Biochemist: What surface does this minibinder cover on its target, dihydrofolate reductase from unclassified Armatimonadota?

The target sequence is MRVSLVVAVAENGVIGRGDDLPWQLRADLRRFRELTIGHAVIVGRKTQESIMRRLGRPLPERRTIVLTRQADYRLPECETVHSLDEALEKIRGEDEVFVIGGGEVYPEALPRASRIYLTRVHATPEGDAFFPPVDLAEWRVTTLGRHPQDAQNSYACTFELLERPRHPEPA

The starting binder is MKKKYAKVFEKAAELFDSGKYEELRKLIRSKEFIEFLEYLKKNHPNMAKVMEKFLKAFKAGDKKKAFKYLNDGELLIPKPKDD

The predicted pose of the binder on its target:
Amino acid sequence: MRVSLVVAVAENGVIGRGDDLPWQLRADLRRFRELTIGHAVIVGRKTQESIMRRLGRPLPERRTIVLTRQADYRLPECETVHSLDEALEKIRGEDEVFVIGGGEVYPEALPRASRIYLTRVHATPEGDAFFPPVDLAEWRVTTLGRHPQDAQNSYACTFELLERPRHPEPA
Amino acid sequence: MKKKYAKVFEKAAELFDSGKYEELRKLIRSKEFIEFLEYLKKNHPNMAKVMEKFLKAFKAGDKKKAFKYLNDGELLIPKPKDD
């Protein structure tokens, strides 16, 4: 099973500000949907609560697994786990799982990931959540596309795929 | 979601994204769009609520909120299934 991260990261490492993003990027949102629909997603509690507030439900057509340290925490229509290992065990047999944030989840997931679908946002906005440092010597970087700044995209961005060999799963 | 209604959402989003606001206003008043909203109210109530928020924001001229609600609508669309 492949563990893939999906993230938009500014040039200064910012991935969030409060409960929100410090940009408006329609093109990145559509890419996120296309990548994740039909798959299991691993998400932090705060990010999933924000999704519930905005949409009134979990993302449709995904298996949502909420990672939290709160022992008895539950959200409607979501599965709750308390470690990344527990999440990966629940979804054993899936081909690919997507880690969609937030900032506290990416550091735990990055050591297990063989792919990062990375959107480089060409800006340095203010923010309070950051993507962990990535040692690019470990990763092959492929440019998948670019999108210019326009009325629906606050900043220009570059869509990248970072890949490295995955570890064999324990039996 | 029926394919024809997913296309109505896509058309509304495209008109908004390209700044074709007069064309969007004409679409919003059309029988096609009214039927789309009625379909959502019956079959996809979370998206219906998001689309109502989008329309309120758009009519008030709050493009920033309207953009944000269209993003929420995009996240609520499943893959179109039928012809």

Structural biologist: It covers arginine-rich helices and neighbouring loops, including a hydrophobic patch. All structures and changes in binding discussed here are computed, with none measured.

Biochemist: What does L76I+P78K do?

Structural biologist: It greatly underperforms the start in silico. Originally, binder Leu76 rests against target Leu55, Arg57 and Pro60, and Pro78 against target Glu61. The variant cannot be placed reliably, leaving the cause unclear.

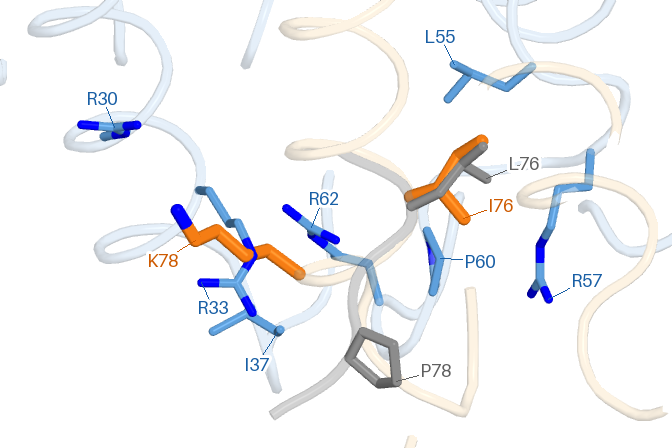
L76I+P78K overlaid on the earlier pose, with old side chains gray, new ones orange, and target residues including Leu55, Arg57 and Pro60 blue. Each close-up shows one of several predicted models, with close polar atoms joined by dashes; the discussion ignores those that don't recur across predictions.

Biochemist: And D17L+I77P?

Structural biologist: This is expected to be a much weaker binder, again without a dependable pose. Leucine cannot reproduce Asp17's salt bridges to target Arg26 and Arg30, and proline may constrain the binder's terminal loop.

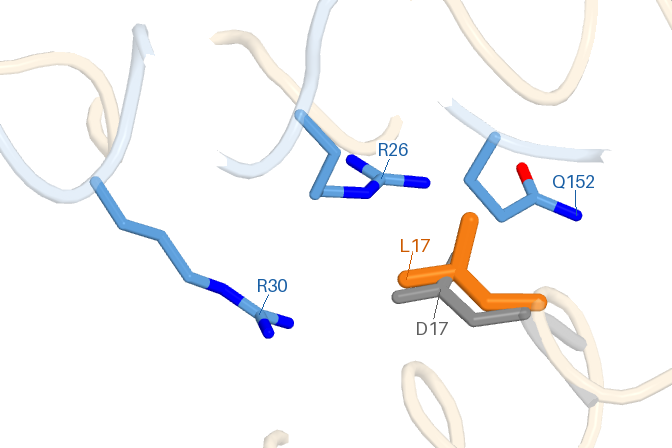
D17L overlaid on the earlier pose, near target Arg26, Arg30 and Gln152.

Biochemist: How about F67R+L75F, in the binder's fifth helix?

Structural biologist: It underperforms badly in silico. Phe67 lies against target Arg26, where arginine brings a like charge. Phe75 retains leucine's contacts with target Leu29, Phe32, Leu55 and Leu59, though its bulk may fit less well.

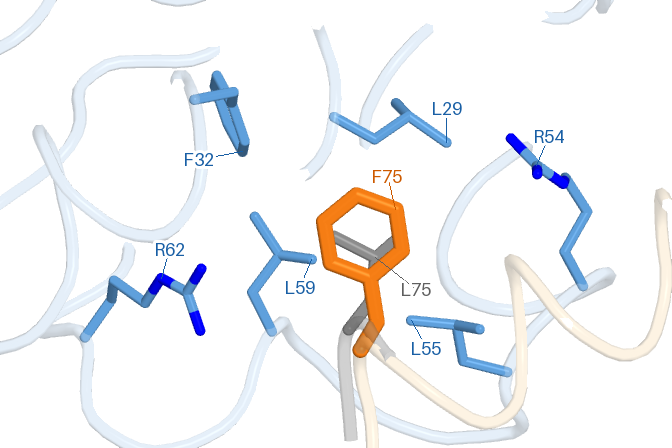
L75F among target Leu29, Phe32, Leu55 and Leu59.

Biochemist: What happens with D72A+E74H?

Structural biologist: A weaker binder is expected. Asp72 and Glu74 give up salt bridges to target Arg54 and Arg30, respectively. Histidine's hydrogen bond to target Arg26 apparently does not compensate.

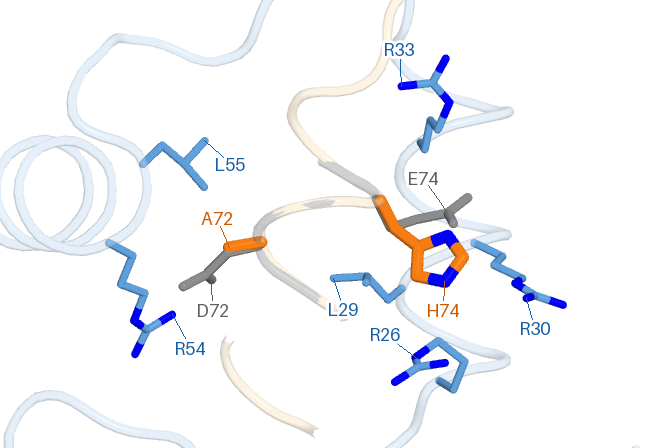
D72A+E74H near target Arg26, Arg30 and Arg54.

Biochemist: And D17V+F67W?

Structural biologist: It performs about the same in silico and is not kept. Valine loses Asp17's salt bridges, but tryptophan adds contact with target Ala151 and binder Glu74 pairs with target Arg26, possibly offsetting that loss.

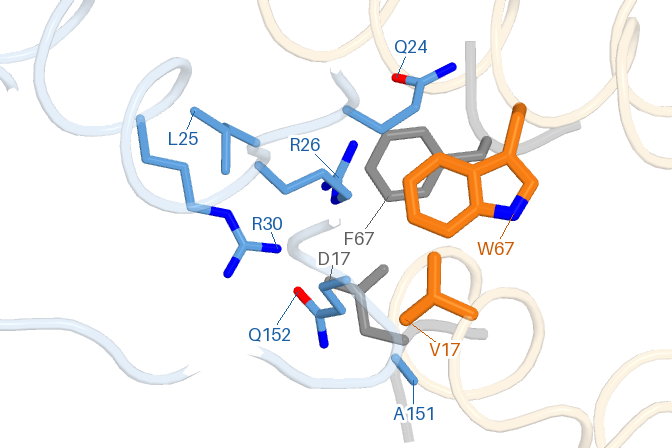
D17V+F67W beside target Arg26, Ala151 and Gln152.

Biochemist: What about K64Q+K68N?

Structural biologist: That variant underperforms in silico. Both helical positions at most graze target Gln24, before or after, so the contacts offer no clear explanation.

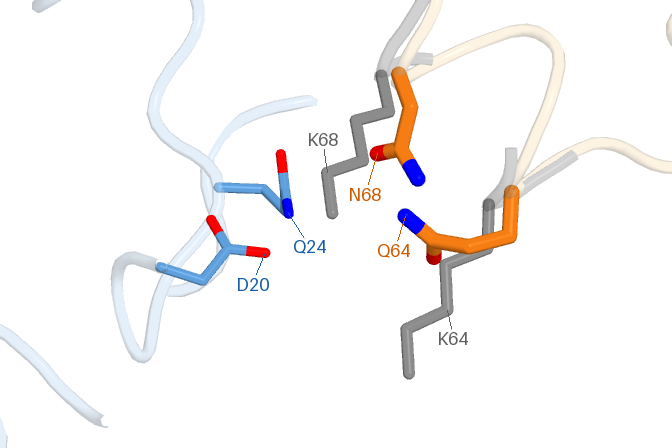
K64Q+K68N near target Asp20 and Gln24.

Biochemist: How does F67T+L76T fare?

Structural biologist: It is expected to be a far weaker binder. Thr67 scarcely reaches target Gln24, Arg26 and Gln152, and Thr76 loses contact with target Arg57. Threonine may be too short to cover these surfaces.

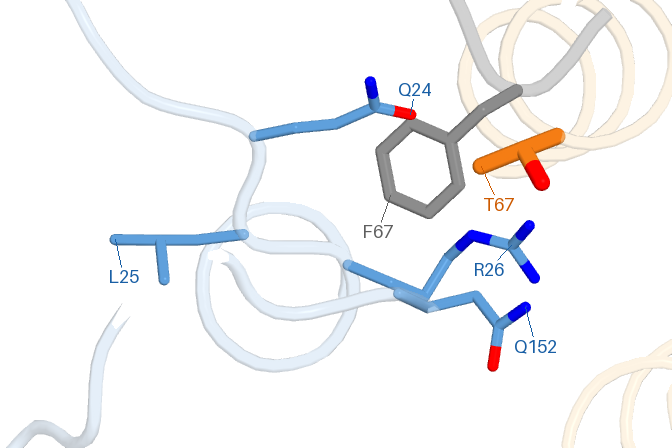
F67T facing target Gln24, Arg26 and Gln152.

Biochemist: And K64Q+E74V?

Structural biologist: It outperforms the start in silico, becoming the best design so far. Valine gives up a salt bridge but nestles against target Leu29 and Arg30, while binder Glu10 takes over pairing with that arginine. This may add nonpolar contact while preserving charge compensation. Gln64 makes no lasting contact, though neither replacement is assessed alone.

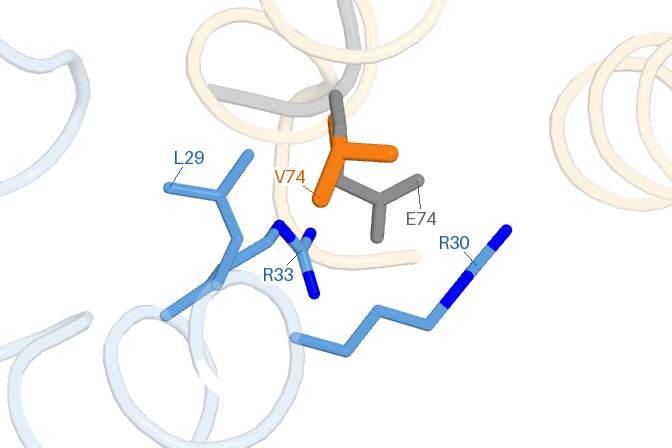
E74V beside target Leu29, Arg30 and Arg33.

Biochemist: On that background, what does I77M+K79E do?

Structural biologist: A stronger binder is expected, and both loop replacements carry forward. Methionine keeps isoleucine's contacts with target Arg33. Glu79 loses contact with target Ile37 but retains the backbone hydrogen bond to target Glu61. No new contact explains the gain, although negative charge may suit the nearby arginines.

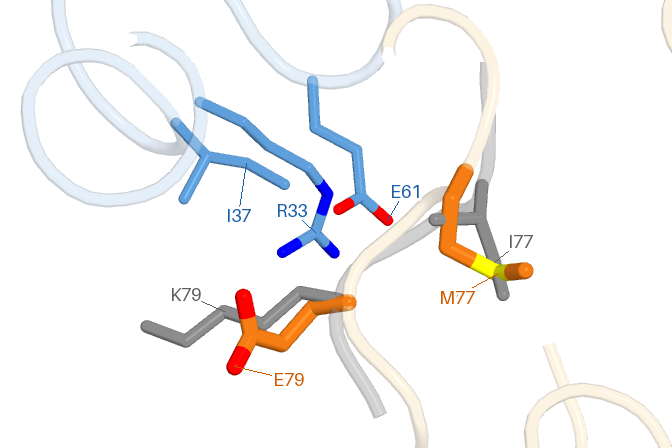
I77M+K79E near target Arg33, Ile37 and Glu61.

Biochemist: What about E10D+M77F?

Structural biologist: It underperforms the best design so far in silico. The shorter Asp10 loses the salt bridge to target Arg30, a plausible cause, since Phe77 preserves the contacts with target Arg33.

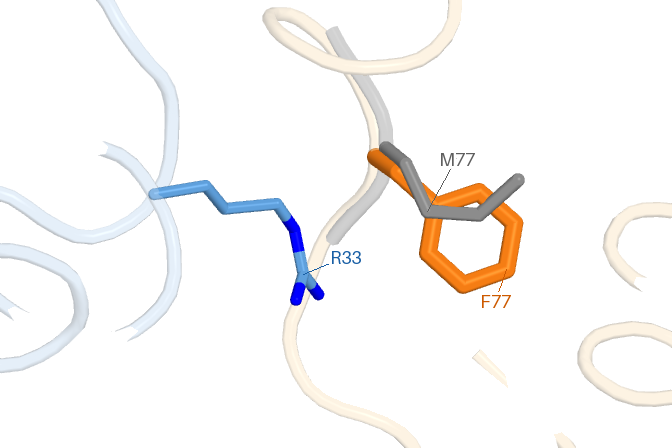
M77F beside target Arg33.

Biochemist: And L76Y+E79R?

Structural biologist: This is expected to be a much weaker binder. Tyrosine adds a hydrogen bond to target Arg57, and Arg79 a salt bridge to target Glu61, but binder Asn46 loses its hydrogen bond to the backbone of target Leu55. Extra bulk or positive charge may outweigh the additions.

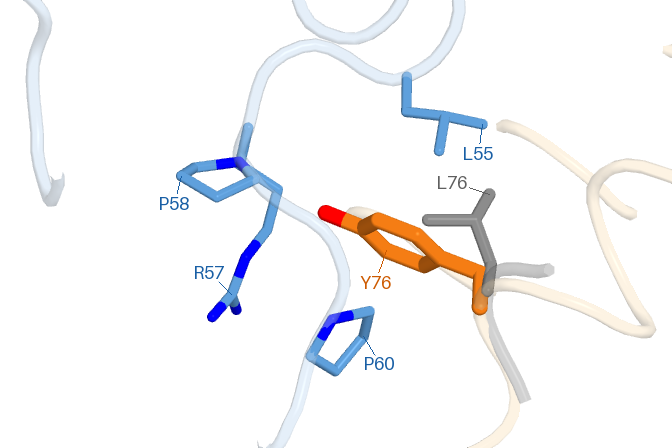
L76Y against target Leu55, Arg57 and Pro60.

Biochemist: How does N46S+E79K compare?

Structural biologist: Predicted binding is essentially unchanged, so neither is kept. Serine, in the fourth helix, loses Asn46's hydrogen bonds to the target backbone, while Lys79 regains contact with target Ile37. These effects may be small or may cancel.

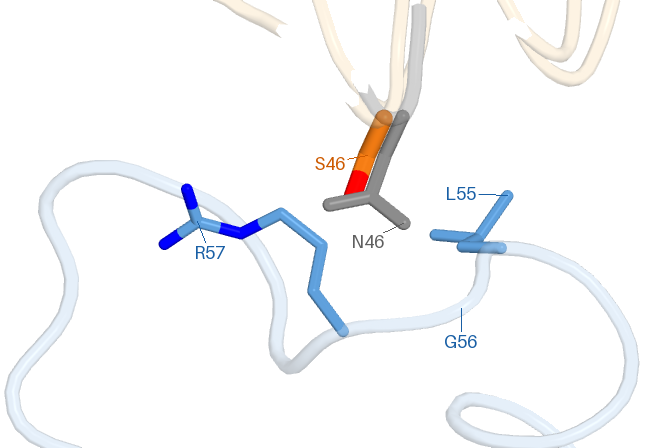
N46S near target Leu55, Gly56 and Arg57.

Biochemist: And N46Q+M77A?

Structural biologist: It comes out about level in silico and is also set aside. Glutamine loses the same hydrogen bonds. Alanine gives up packing against target Arg33 but keeps the backbone hydrogen bond. Neither previous side chain appears essential.

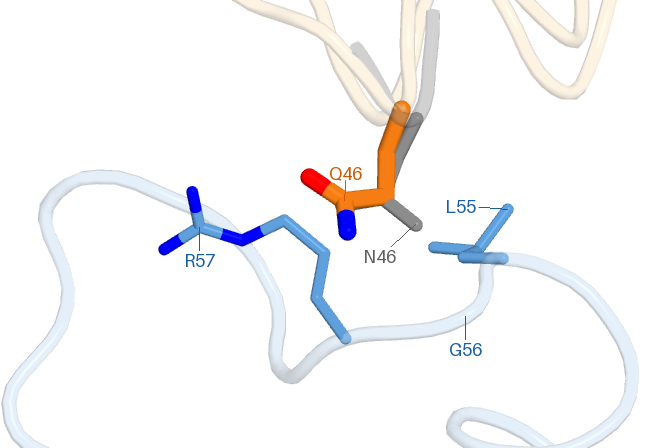
N46Q near target Leu55, Gly56 and Arg57.

Biochemist: What does S18K+F67N do?

Structural biologist: It outperforms in silico and becomes the best design so far. Asn67 trades aromatic packing for hydrogen bonds to target Gln24 and Arg26, which plausibly suits this polar edge. Binder position 18 has no persistent contact either way, but a contribution from lysine cannot be excluded.

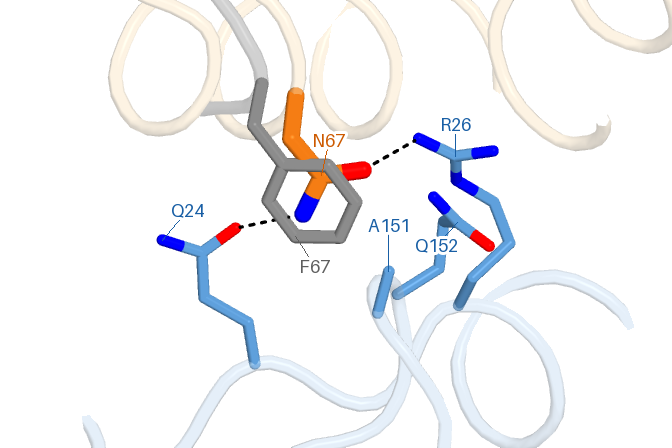
F67N facing target Gln24, Arg26 and Gln152.

Biochemist: From there, what about F16H+L75E?

Structural biologist: The variant is expected to be a weaker binder. Glu75 gains a salt bridge to target Arg54 but loses target Phe32 and Leu59, suggesting that charge suits this hydrophobic patch poorly. His16 loses only a glancing contact with target Gln152.

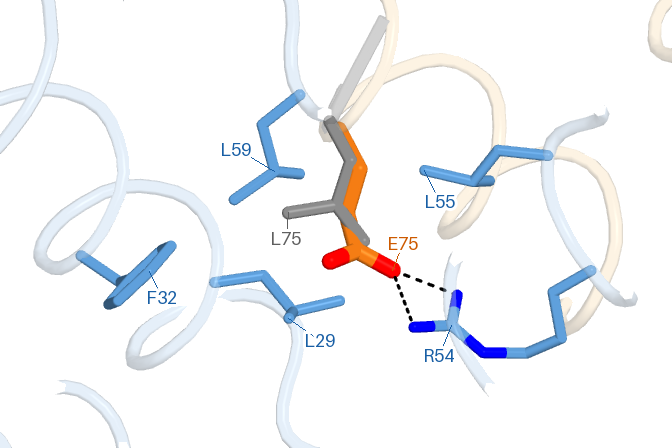
L75E near target Phe32, Arg54 and Leu59.

Biochemist: And N71M+P78R?

Structural biologist: In silico, it underperforms. Methionine substitutes packing for Asn71's hydrogen bonds to target Gln24 and Arg26, while Arg78 brings positive charge near target Arg57. Either could be costly.

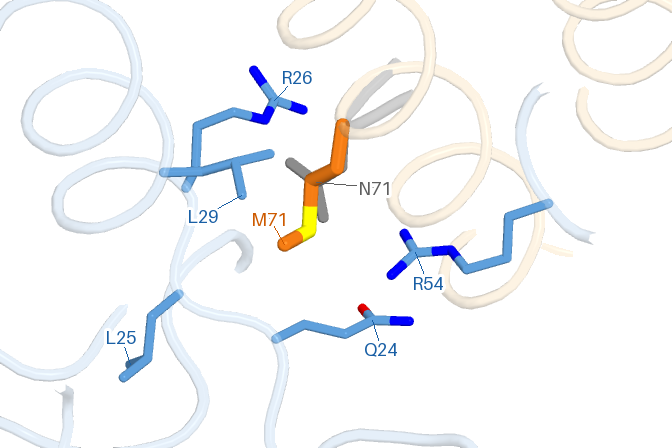
N71M beside target Gln24, Arg26 and Leu29.

Biochemist: How does N71S+D72M fare?

Structural biologist: It is expected to bind about equally well and is not adopted. Serine keeps the hydrogen bond to target Arg26, and methionine still lies against target Arg54 and Leu55 without the salt bridge. Those retained contacts may suffice.

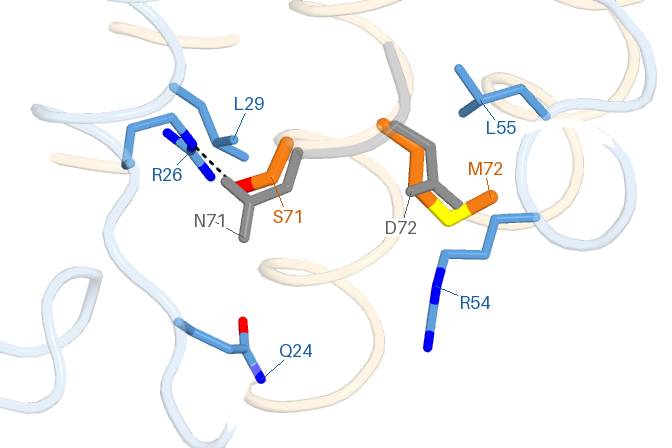
N71S+D72M near target Arg26, Arg54 and Leu55.

Biochemist: Which design is best overall?

Structural biologist: The one carrying S18K+K64Q+F67N+E74V+I77M+K79E. It is expected to be a much stronger binder than the start, and its interface is confidently predicted.

Its sequence is MKKKYAKVFEKAAELFDKGKYEELRKLIRSKEFIEFLEYLKKNHPNMAKVMEKFLKAFKAGDKQKANKYLNDGVLLMPEPKDD

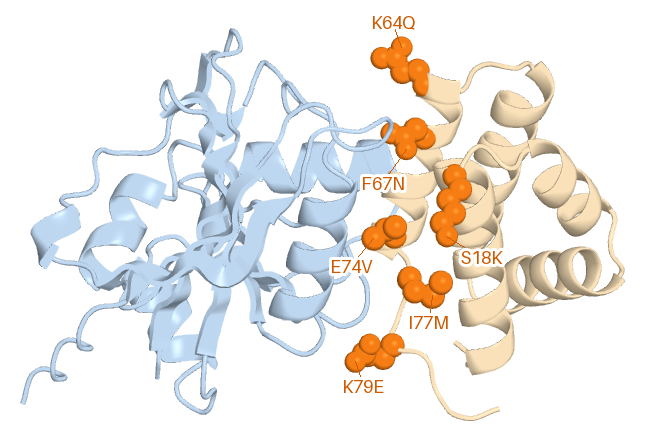
The whole complex, with the target pale blue, the binder pale orange and side chains differing from the start as orange spheres.

Biochemist: What does this target want from a binder?

Structural biologist: The predictions favor a hydrophobic centre with polar surroundings, although paired replacements make individual preferences tentative. Binder Leu75 and Leu76 cover the patch around target Leu55, with Val74 alongside. Asn67 and Asn71 supply compact hydrogen-bonding groups for target Gln24 and Arg26. The acidic Glu10, Asp17 and Glu79 pair with target Arg30, Arg26 and Arg33, respectively, while the terminal loop's backbone bonds to target Arg33 and Glu61. Binder positions 46 and 77 tolerate some variation, and position 72 seems to need contact more than charge.

The predictions disfavor replacing either central leucine, putting threonine at 67, shortening Glu10, introducing proline at 77, or placing arginine beside the target's own arginines.